# A nanobody against a Geobacter rubrerythrin domain, mutation by mutation

The starting design was a 122-residue nanobody (VHH), modelled against helices and adjoining loops of a rubrerythrin diiron-binding domain-containing protein from Geobacter.

Target sequence: MARMSVDMMTVLHKCAEIELKSMELYDLYADCFTHDLDVARMWRRAAREEEDHANQFRLALKMRDGVIREVNLDPCRVEYILKELQFAIDRVKLSCPTLEEAFHSAIKLEEDLSGMHVQYVVDFEDEMCRKFFNALMMDDKIHVSRLREAYDRQTKTRDR

Starting nanobody: EVQLLESGGGEVQPGGSLRLSCAASGFTVSTRIMSWYRQAPGKQREWVSVILRFGGTSYAESVKGRFTISRDNAKNTLYLQMSSLRAEDTAVYYCTSITPSPRDPYDFVIYWGQGTLVTVKP

Predicted complex (target, then binder):
Amino acid sequence: MARMSVDMMTVLHKCAEIELKSMELYDLYADCFTHDLDVARMWRRAAREEEDHANQFRLALKMRDGVIREVNLDPCRVEYILKELQFAIDRVKLSCPTLEEAFHSAIKLEEDLSGMHVQYVVDFEDEMCRKFFNALMMDDKIHVSRLREAYDRQTKTRDR
Amino acid sequence: EVQLLESGGGEVQPGGSLRLSCAASGFTVSTRIMSWYRQAPGKQREWVSVILRFGGTSYAESVKGRFTISRDNAKNTLYLQMSSLRAEDTAVYYCTSITPSPRDPYDFVIYWGQGTLVTVKP
């Protein structure tokens, strides 16, 4: 029977924190672009999706002994991403990026977060639990593709 | 009741400076996204600048480096410092207050002032 270690709980808490900081960053982008409501709404939606991802990690934390075999994520990578996210948040609070800078930053962040969602990071002992979390999560590649399509659409419109 | 009252408009020579003010009531300027828009005769209204709740700012490319948005929380007032003014800056300038909709988290409520006219002589 697998036991959840302090190290596993710490990584899962930091994964949830990463998703909450991503939500905060995307909400700040929405605030920056209120002069284009279609853009602002897009960033609000992205923020809510990151909130959903954070809630998946919080749910996994409530499934302690016998459910989780291991957590497959490098703590150094987690700390690096947390620091880069906080830096980005602090910058936006001082000065809004251009739309192109915001998209570039978000696409890079989503690529860095690729494979960090609960279904990829957590190795579940229980097959039913594994299937449950898989059904709740969206594919990260689809999320990145939506951002790229939105960027292409906005760039093409603005070039005209 | 949210109210926004712009002032400080007038006539100015090219290269001159003006400071627009927007006195707010019914809310605190530091709790909202505040923006300036302008509308030249016969043109659509265009965004000029924004200041976020935390103080971050952004500017339309056409005014970057010449205009500065700021606020005075003690006076509950938004400002637009305009310098190096050009004929194409002639417009009615509007102050806005922007807040997320309480009914729809994806939407915004925008309140507008009545505007103040800036004329840059040719």

All structures and binding effects described here came from computation rather than measurement. Residues are numbered sequentially along each chain, not by an antibody scheme.

The nanobody's first two binding loops, CDR1 and CDR2, gathered around target Asp31, which formed a salt bridge with binder Arg53. CDR2 also ran along the target from Lys93 to Cys96, while framework residue Trp47 rested against target His35. The third loop, CDR3, covered a target helix bearing Leu37, Ala40, Arg41, Arg44, Arg45 and Arg48.

Each variant was compared with the reference, meaning the best design so far, beginning with this one.

## 1. Tyr106 to Asp

Binder Tyr106, in CDR3, lay against target Arg44, Arg45 and Arg48. The mutation made essentially no difference to predicted complex formation, so the reference stayed. Aspartate formed salt bridges with Arg45 and Arg48, and this attraction probably made up for the lost ring.

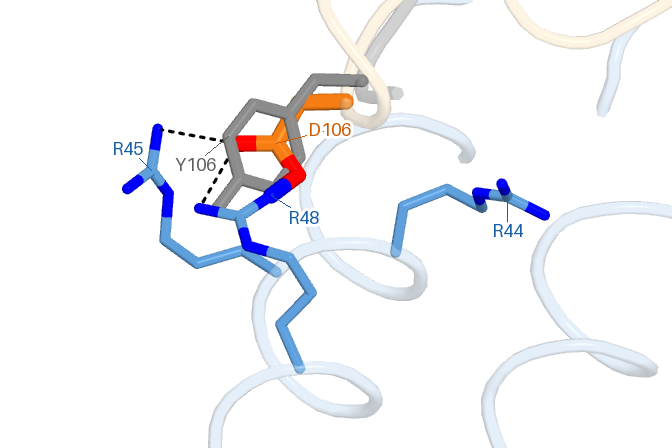
Tyr106 to Asp beside target Arg44, Arg45 and Arg48, with the old side chain gray, the new one orange and target residues blue. In every panel, a dashed line is a polar contact in that particular model; the text counts only contacts that most of the models share.

## 2. Phe108 to Val

Binder Phe108, also in CDR3, touched target Thr34, Leu37, Ala40 and Arg44. Once valine was in the sequence, predicted affinity was far lower, and the variant was dropped. The nanobody could not be placed reliably, leaving its new contacts unknown. Valine is hydrophobic too, but may have been too short to cover this patch.

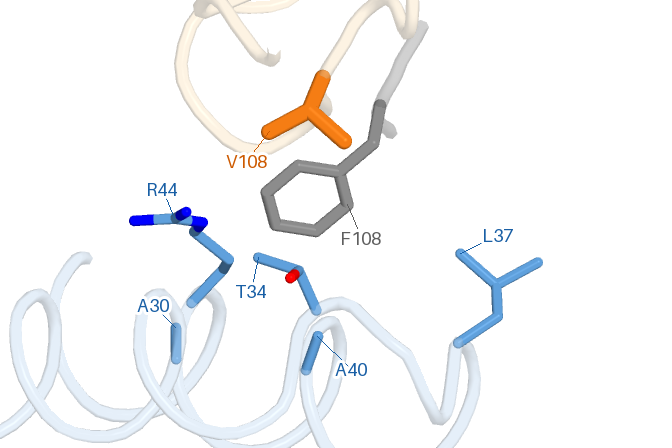
Phe108 to Val, with target Thr34, Leu37, Ala40 and Arg44.

## 3. Ile33 to Asn

In CDR1, binder Ile33 sat against target Asp31. Per the model, asparagine probably boosted affinity, and this variant became the reference. Asn33 kept the contact and added a hydrogen bond to Asp31, although binder Tyr106 lost touch with target Arg44. An amide likely suited the charged carboxylate better than a hydrocarbon did.

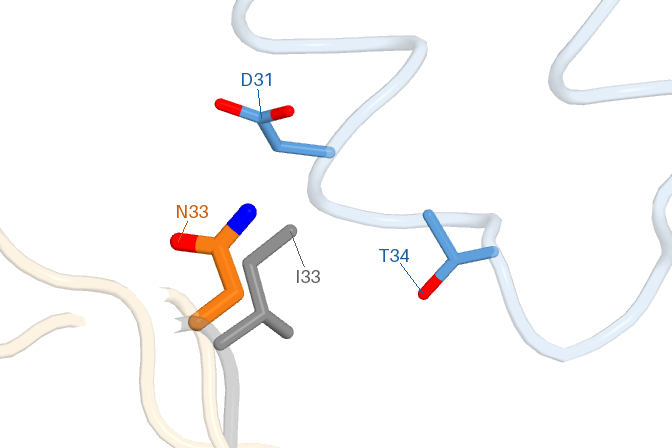
Ile33 to Asn, with target Asp31 and Thr34.

## 4. Gly56 to Tyr

Binder Gly56, in CDR2, shared a backbone-to-backbone hydrogen bond with target Lys93. The tyrosine form was predicted to grip more tightly and was carried forward alongside Asn33. The hydrogen bond gave way to contact with target Ser95 and Cys96, suggesting that covering this loop was worth more. Contacts also shifted elsewhere, with binder Phe54 reaching target Asp31 and binder Leu52 leaving Cys96.

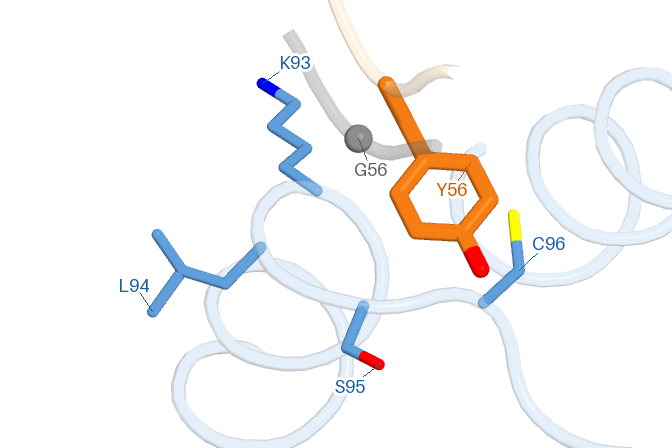
Gly56 to Tyr, with target Lys93 through Cys96.

## 5. Phe54 to Leu

Binder Phe54, in CDR2, nestled against target Leu28, Asp31 and Lys93. Against the reference, the leucine variant was computed to bind far more weakly and was set aside. Leucine reached only Lys93, and binder Asn33 shifted its hydrogen bonding from the Asp31 side chain to that residue's backbone and target Thr34. The broad ring apparently spanned a surface that leucine could not.

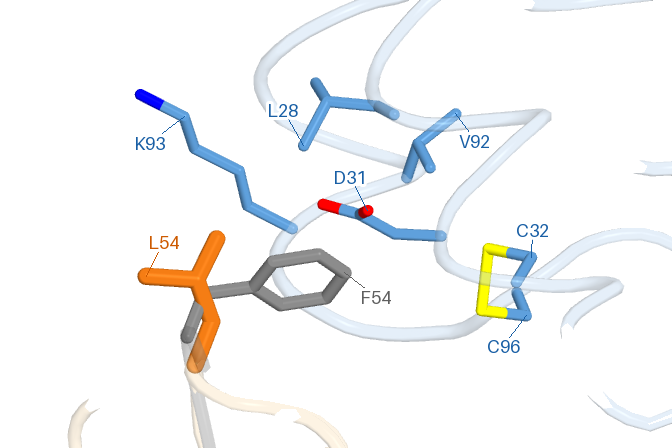
Phe54 to Leu, with target Leu28, Asp31 and Lys93.

## 6. Asn33 to Ile

This reversal removed the binder amide that hydrogen-bonded to target Asp31. Reintroducing isoleucine lowered predicted affinity, so Asn33 stayed. Isoleucine still touched Asp31 but could not donate a side-chain hydrogen bond, supporting the earlier interpretation now that Tyr56 was present.

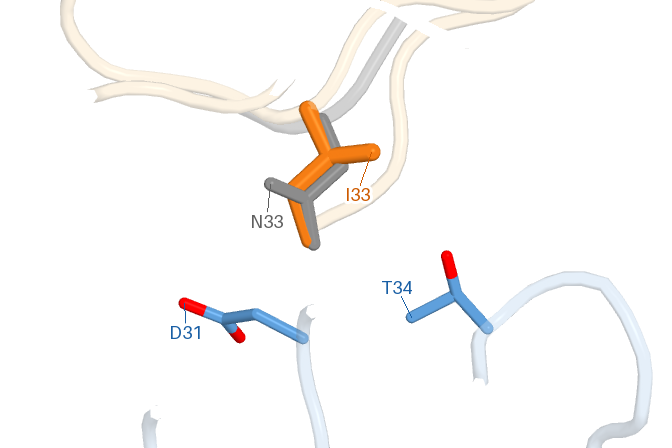
Asn33 to Ile, with target Asp31 and Thr34.

## 7. Pro100 to Gln

In the reference, Pro100 of the binder's CDR3 leaned on target Arg44. The computed consequence of glutamine was a loss of binding, and proline was retained. Gln100 found no lasting partner, and the backbone of binder Pro105 lost its hydrogen bond to Arg44. Proline's rigidity may have helped hold the loop in shape.

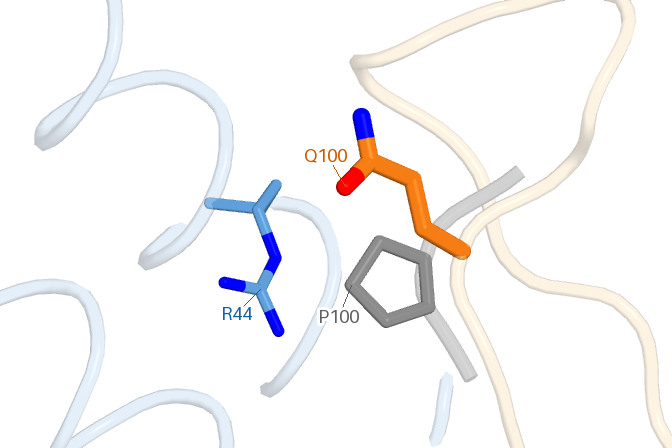
Pro100 to Gln, with target Arg44.

## 8. Pro105 to Arg

Besides its backbone bond to target Arg44, binder Pro105 in CDR3 touched target Arg48. With arginine in place, predicted affinity was higher, making this the new reference. Arg105 preserved both interactions and added salt bridges to target Glu51 and Asp52. These presumably outweighed the cost of bringing a positive charge near Arg48.

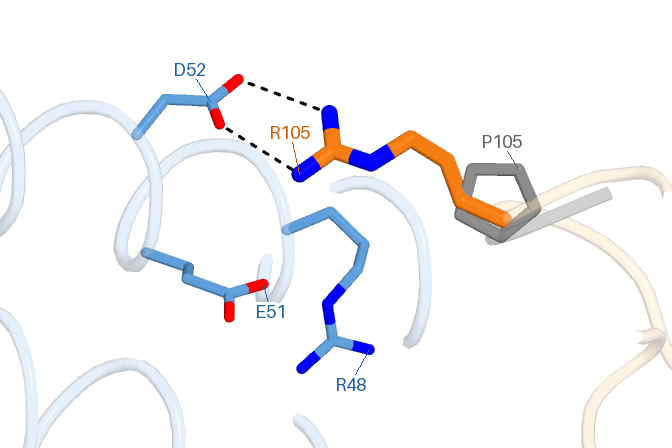
Pro105 to Arg, with target Arg48, Glu51 and Asp52.

## 9. Phe54 to Pro

The binder's Phe54 ring still met target Leu28, Asp31 and Lys93. According to the model, proline lowered affinity sharply, and the reference stood. Pro54 made no persistent contact with the target. As with leucine, losing the ring was the likely cause, perhaps compounded by proline's constraint on the backbone.

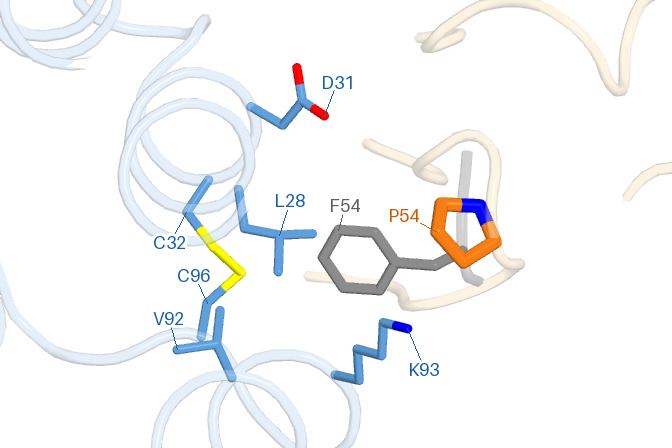
Phe54 to Pro, with target Leu28, Asp31 and Lys93.

## 10. Tyr56 to Gly

Binder Tyr56 covered target Ser95 and Cys96. The glycine form was expected to hold the target less tightly, so tyrosine remained. Gly56 had no stable contact, not even its original backbone hydrogen bond, which suggested that the side chain had been securing this part of CDR2.

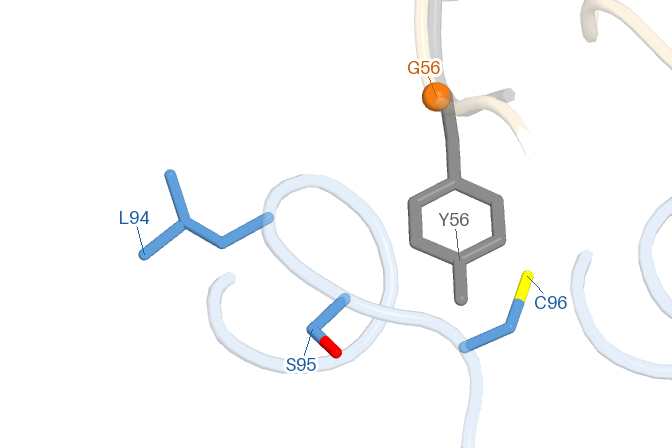
Tyr56 to Gly, with target Leu94, Ser95 and Cys96.

## 11. Tyr106 to Thr

Binder Tyr106 now rested on target Arg45 and Arg48. The threonine variant bound more weakly than the reference in the model and was not kept. Thr106 touched only Arg45, and binder Arg105 lost its salt bridge to target Asp52. Unlike aspartate in the starting design, threonine offered no charge to offset the missing ring, which may explain the difference.

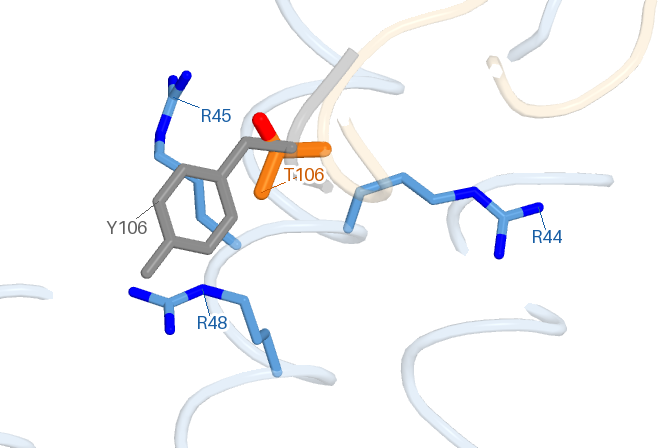
Tyr106 to Thr, with target Arg44, Arg45 and Arg48.

## 12. Leu52 to Pro

Binder Leu52, in CDR2, pressed against target Asp31 and Cys32. Introducing proline greatly reduced predicted affinity, so leucine stayed. Pro52 only grazed Asp31, and binder Phe54 lost contact with target Lys93. Proline lacks a backbone amide hydrogen and may have distorted the loop as well as removing leucine's packing.

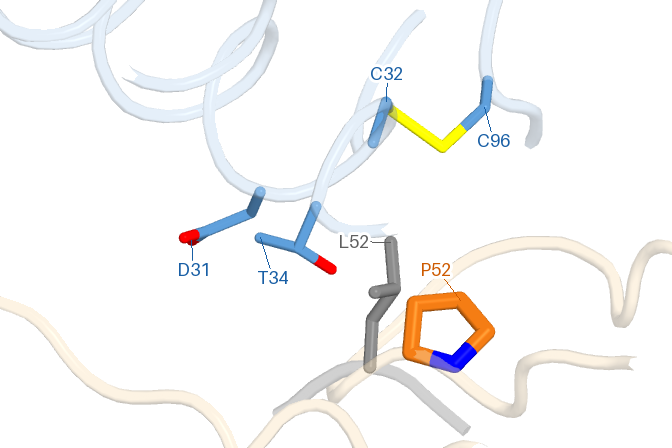
Leu52 to Pro, with target Asp31, Cys32, Thr34 and Cys96.

## 13. Arg105 to Gly

Binder Arg105 lay along target Arg48 and paired with target Glu51 and Asp52. Glycine brought a predicted loss in binding, and arginine was kept. Only the backbone hydrogen bond to target Arg44 survived, pointing to the side chain as the source of arginine's advantage, though added flexibility could also have hurt.

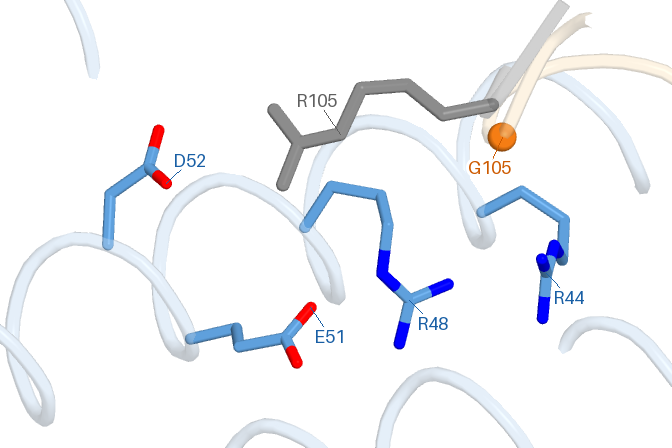
Arg105 to Gly, with target Arg44, Arg48, Glu51 and Asp52.

## 14. Phe108 to Asp

In this reference, binder Phe108 contacted target Leu37, Ala40, Arg41 and Arg44. Once aspartate replaced it, computed affinity was lower, and the mutation was discarded. Asp108 formed a salt bridge with Arg44, as did binder Asp104 with Arg41, but binder Pro100 and Arg105 lost their hold on Arg44. The new charge pairs apparently could not replace a large nonpolar group over Leu37 and Ala40.

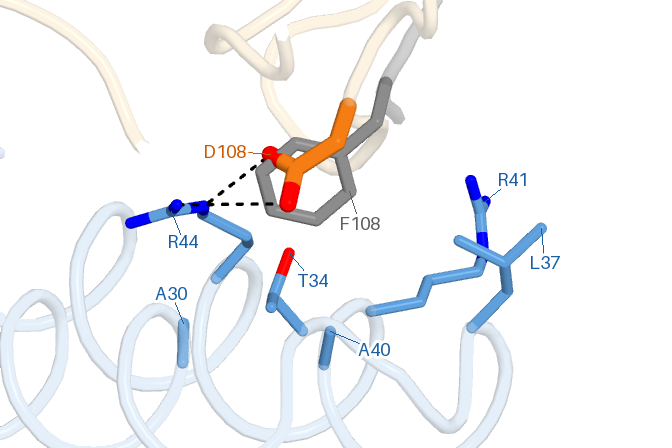
Phe108 to Asp, with target Leu37, Ala40, Arg41 and Arg44.

## 15. Tyr56 to Phe

This mutation removed the hydroxyl from the binder ring lying on target Ser95 and Cys96. Per the model, it probably left affinity about the same, and the reference kept tyrosine. Phenylalanine made the same contacts, implying that the hydroxyl contributed little.

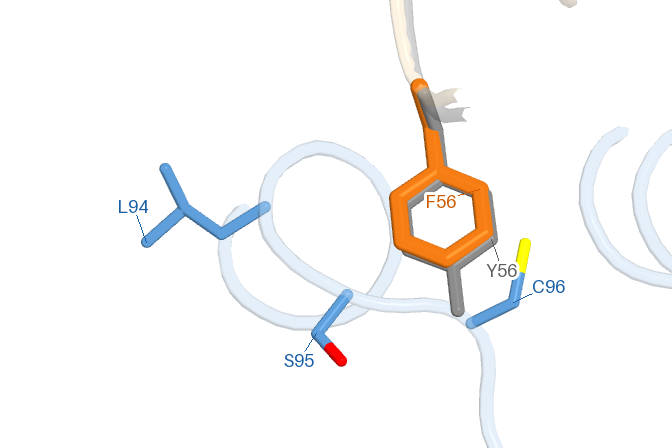
Tyr56 to Phe, with target Leu94, Ser95 and Cys96.

## 16. Tyr56 to Ala

Here the binder side chain covering target Ser95 and Cys96 was cut to a methyl group. The alanine form was predicted to grip less tightly and was not adopted. Ala56 merely brushed target Val92 through Ser95. Taken with glycine and phenylalanine, this suggested that the ring supplied the benefit.

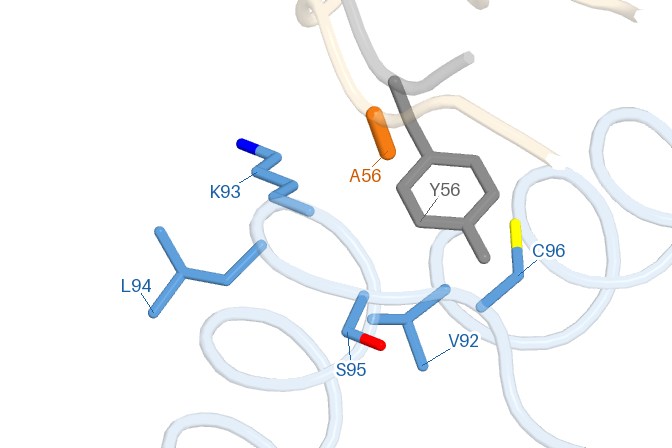
Tyr56 to Ala, with target Val92 through Cys96.

## The final design and what the target favors

The best design was variant 8, combining Ile33 to Asn, Gly56 to Tyr and Pro105 to Arg. It was predicted to bind far better than the start, with a confidently modelled interface.

Final nanobody: EVQLLESGGGEVQPGGSLRLSCAASGFTVSTRNMSWYRQAPGKQREWVSVILRFGYTSYAESVKGRFTISRDNAKNTLYLQMSSLRAEDTAVYYCTSITPSPRDRYDFVIYWGQGTLVTVKP

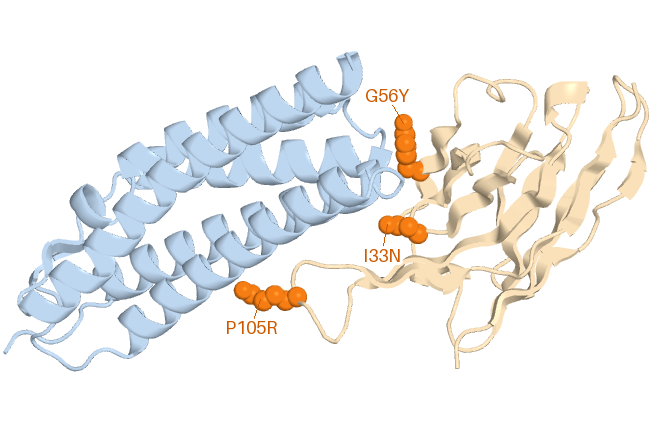
The whole final complex, with the target pale blue, the binder pale orange and the side chains that differ from the start as orange spheres.

The predictions favor aromatic rings at three binder positions: Phe54 against target Leu28, Asp31 and Lys93; tyrosine or phenylalanine at 56 over target Ser95 and Cys96; and Phe108 on the patch around target Leu37 and Ala40. Around target Asp31, they favor a hydrogen-bonding asparagine at binder position 33 and leucine at 52. Binder Arg53 and Trp47 kept their contacts but were never varied.

In CDR3, the predictions favor Pro100 beside target Arg44 and a long, positive side chain at 105 that reaches target Glu51 and Asp52. Binder position 106, facing target Arg45 and Arg48, suits tyrosine, with aspartate an equal alternative in the starting design.

They disfavor proline at binder positions 52 and 54, isoleucine at 33, glutamine at 100, glycine at 105, threonine at 106, and smaller replacements for the rings at 54, 56 and 108, even where the replacement gains a salt bridge.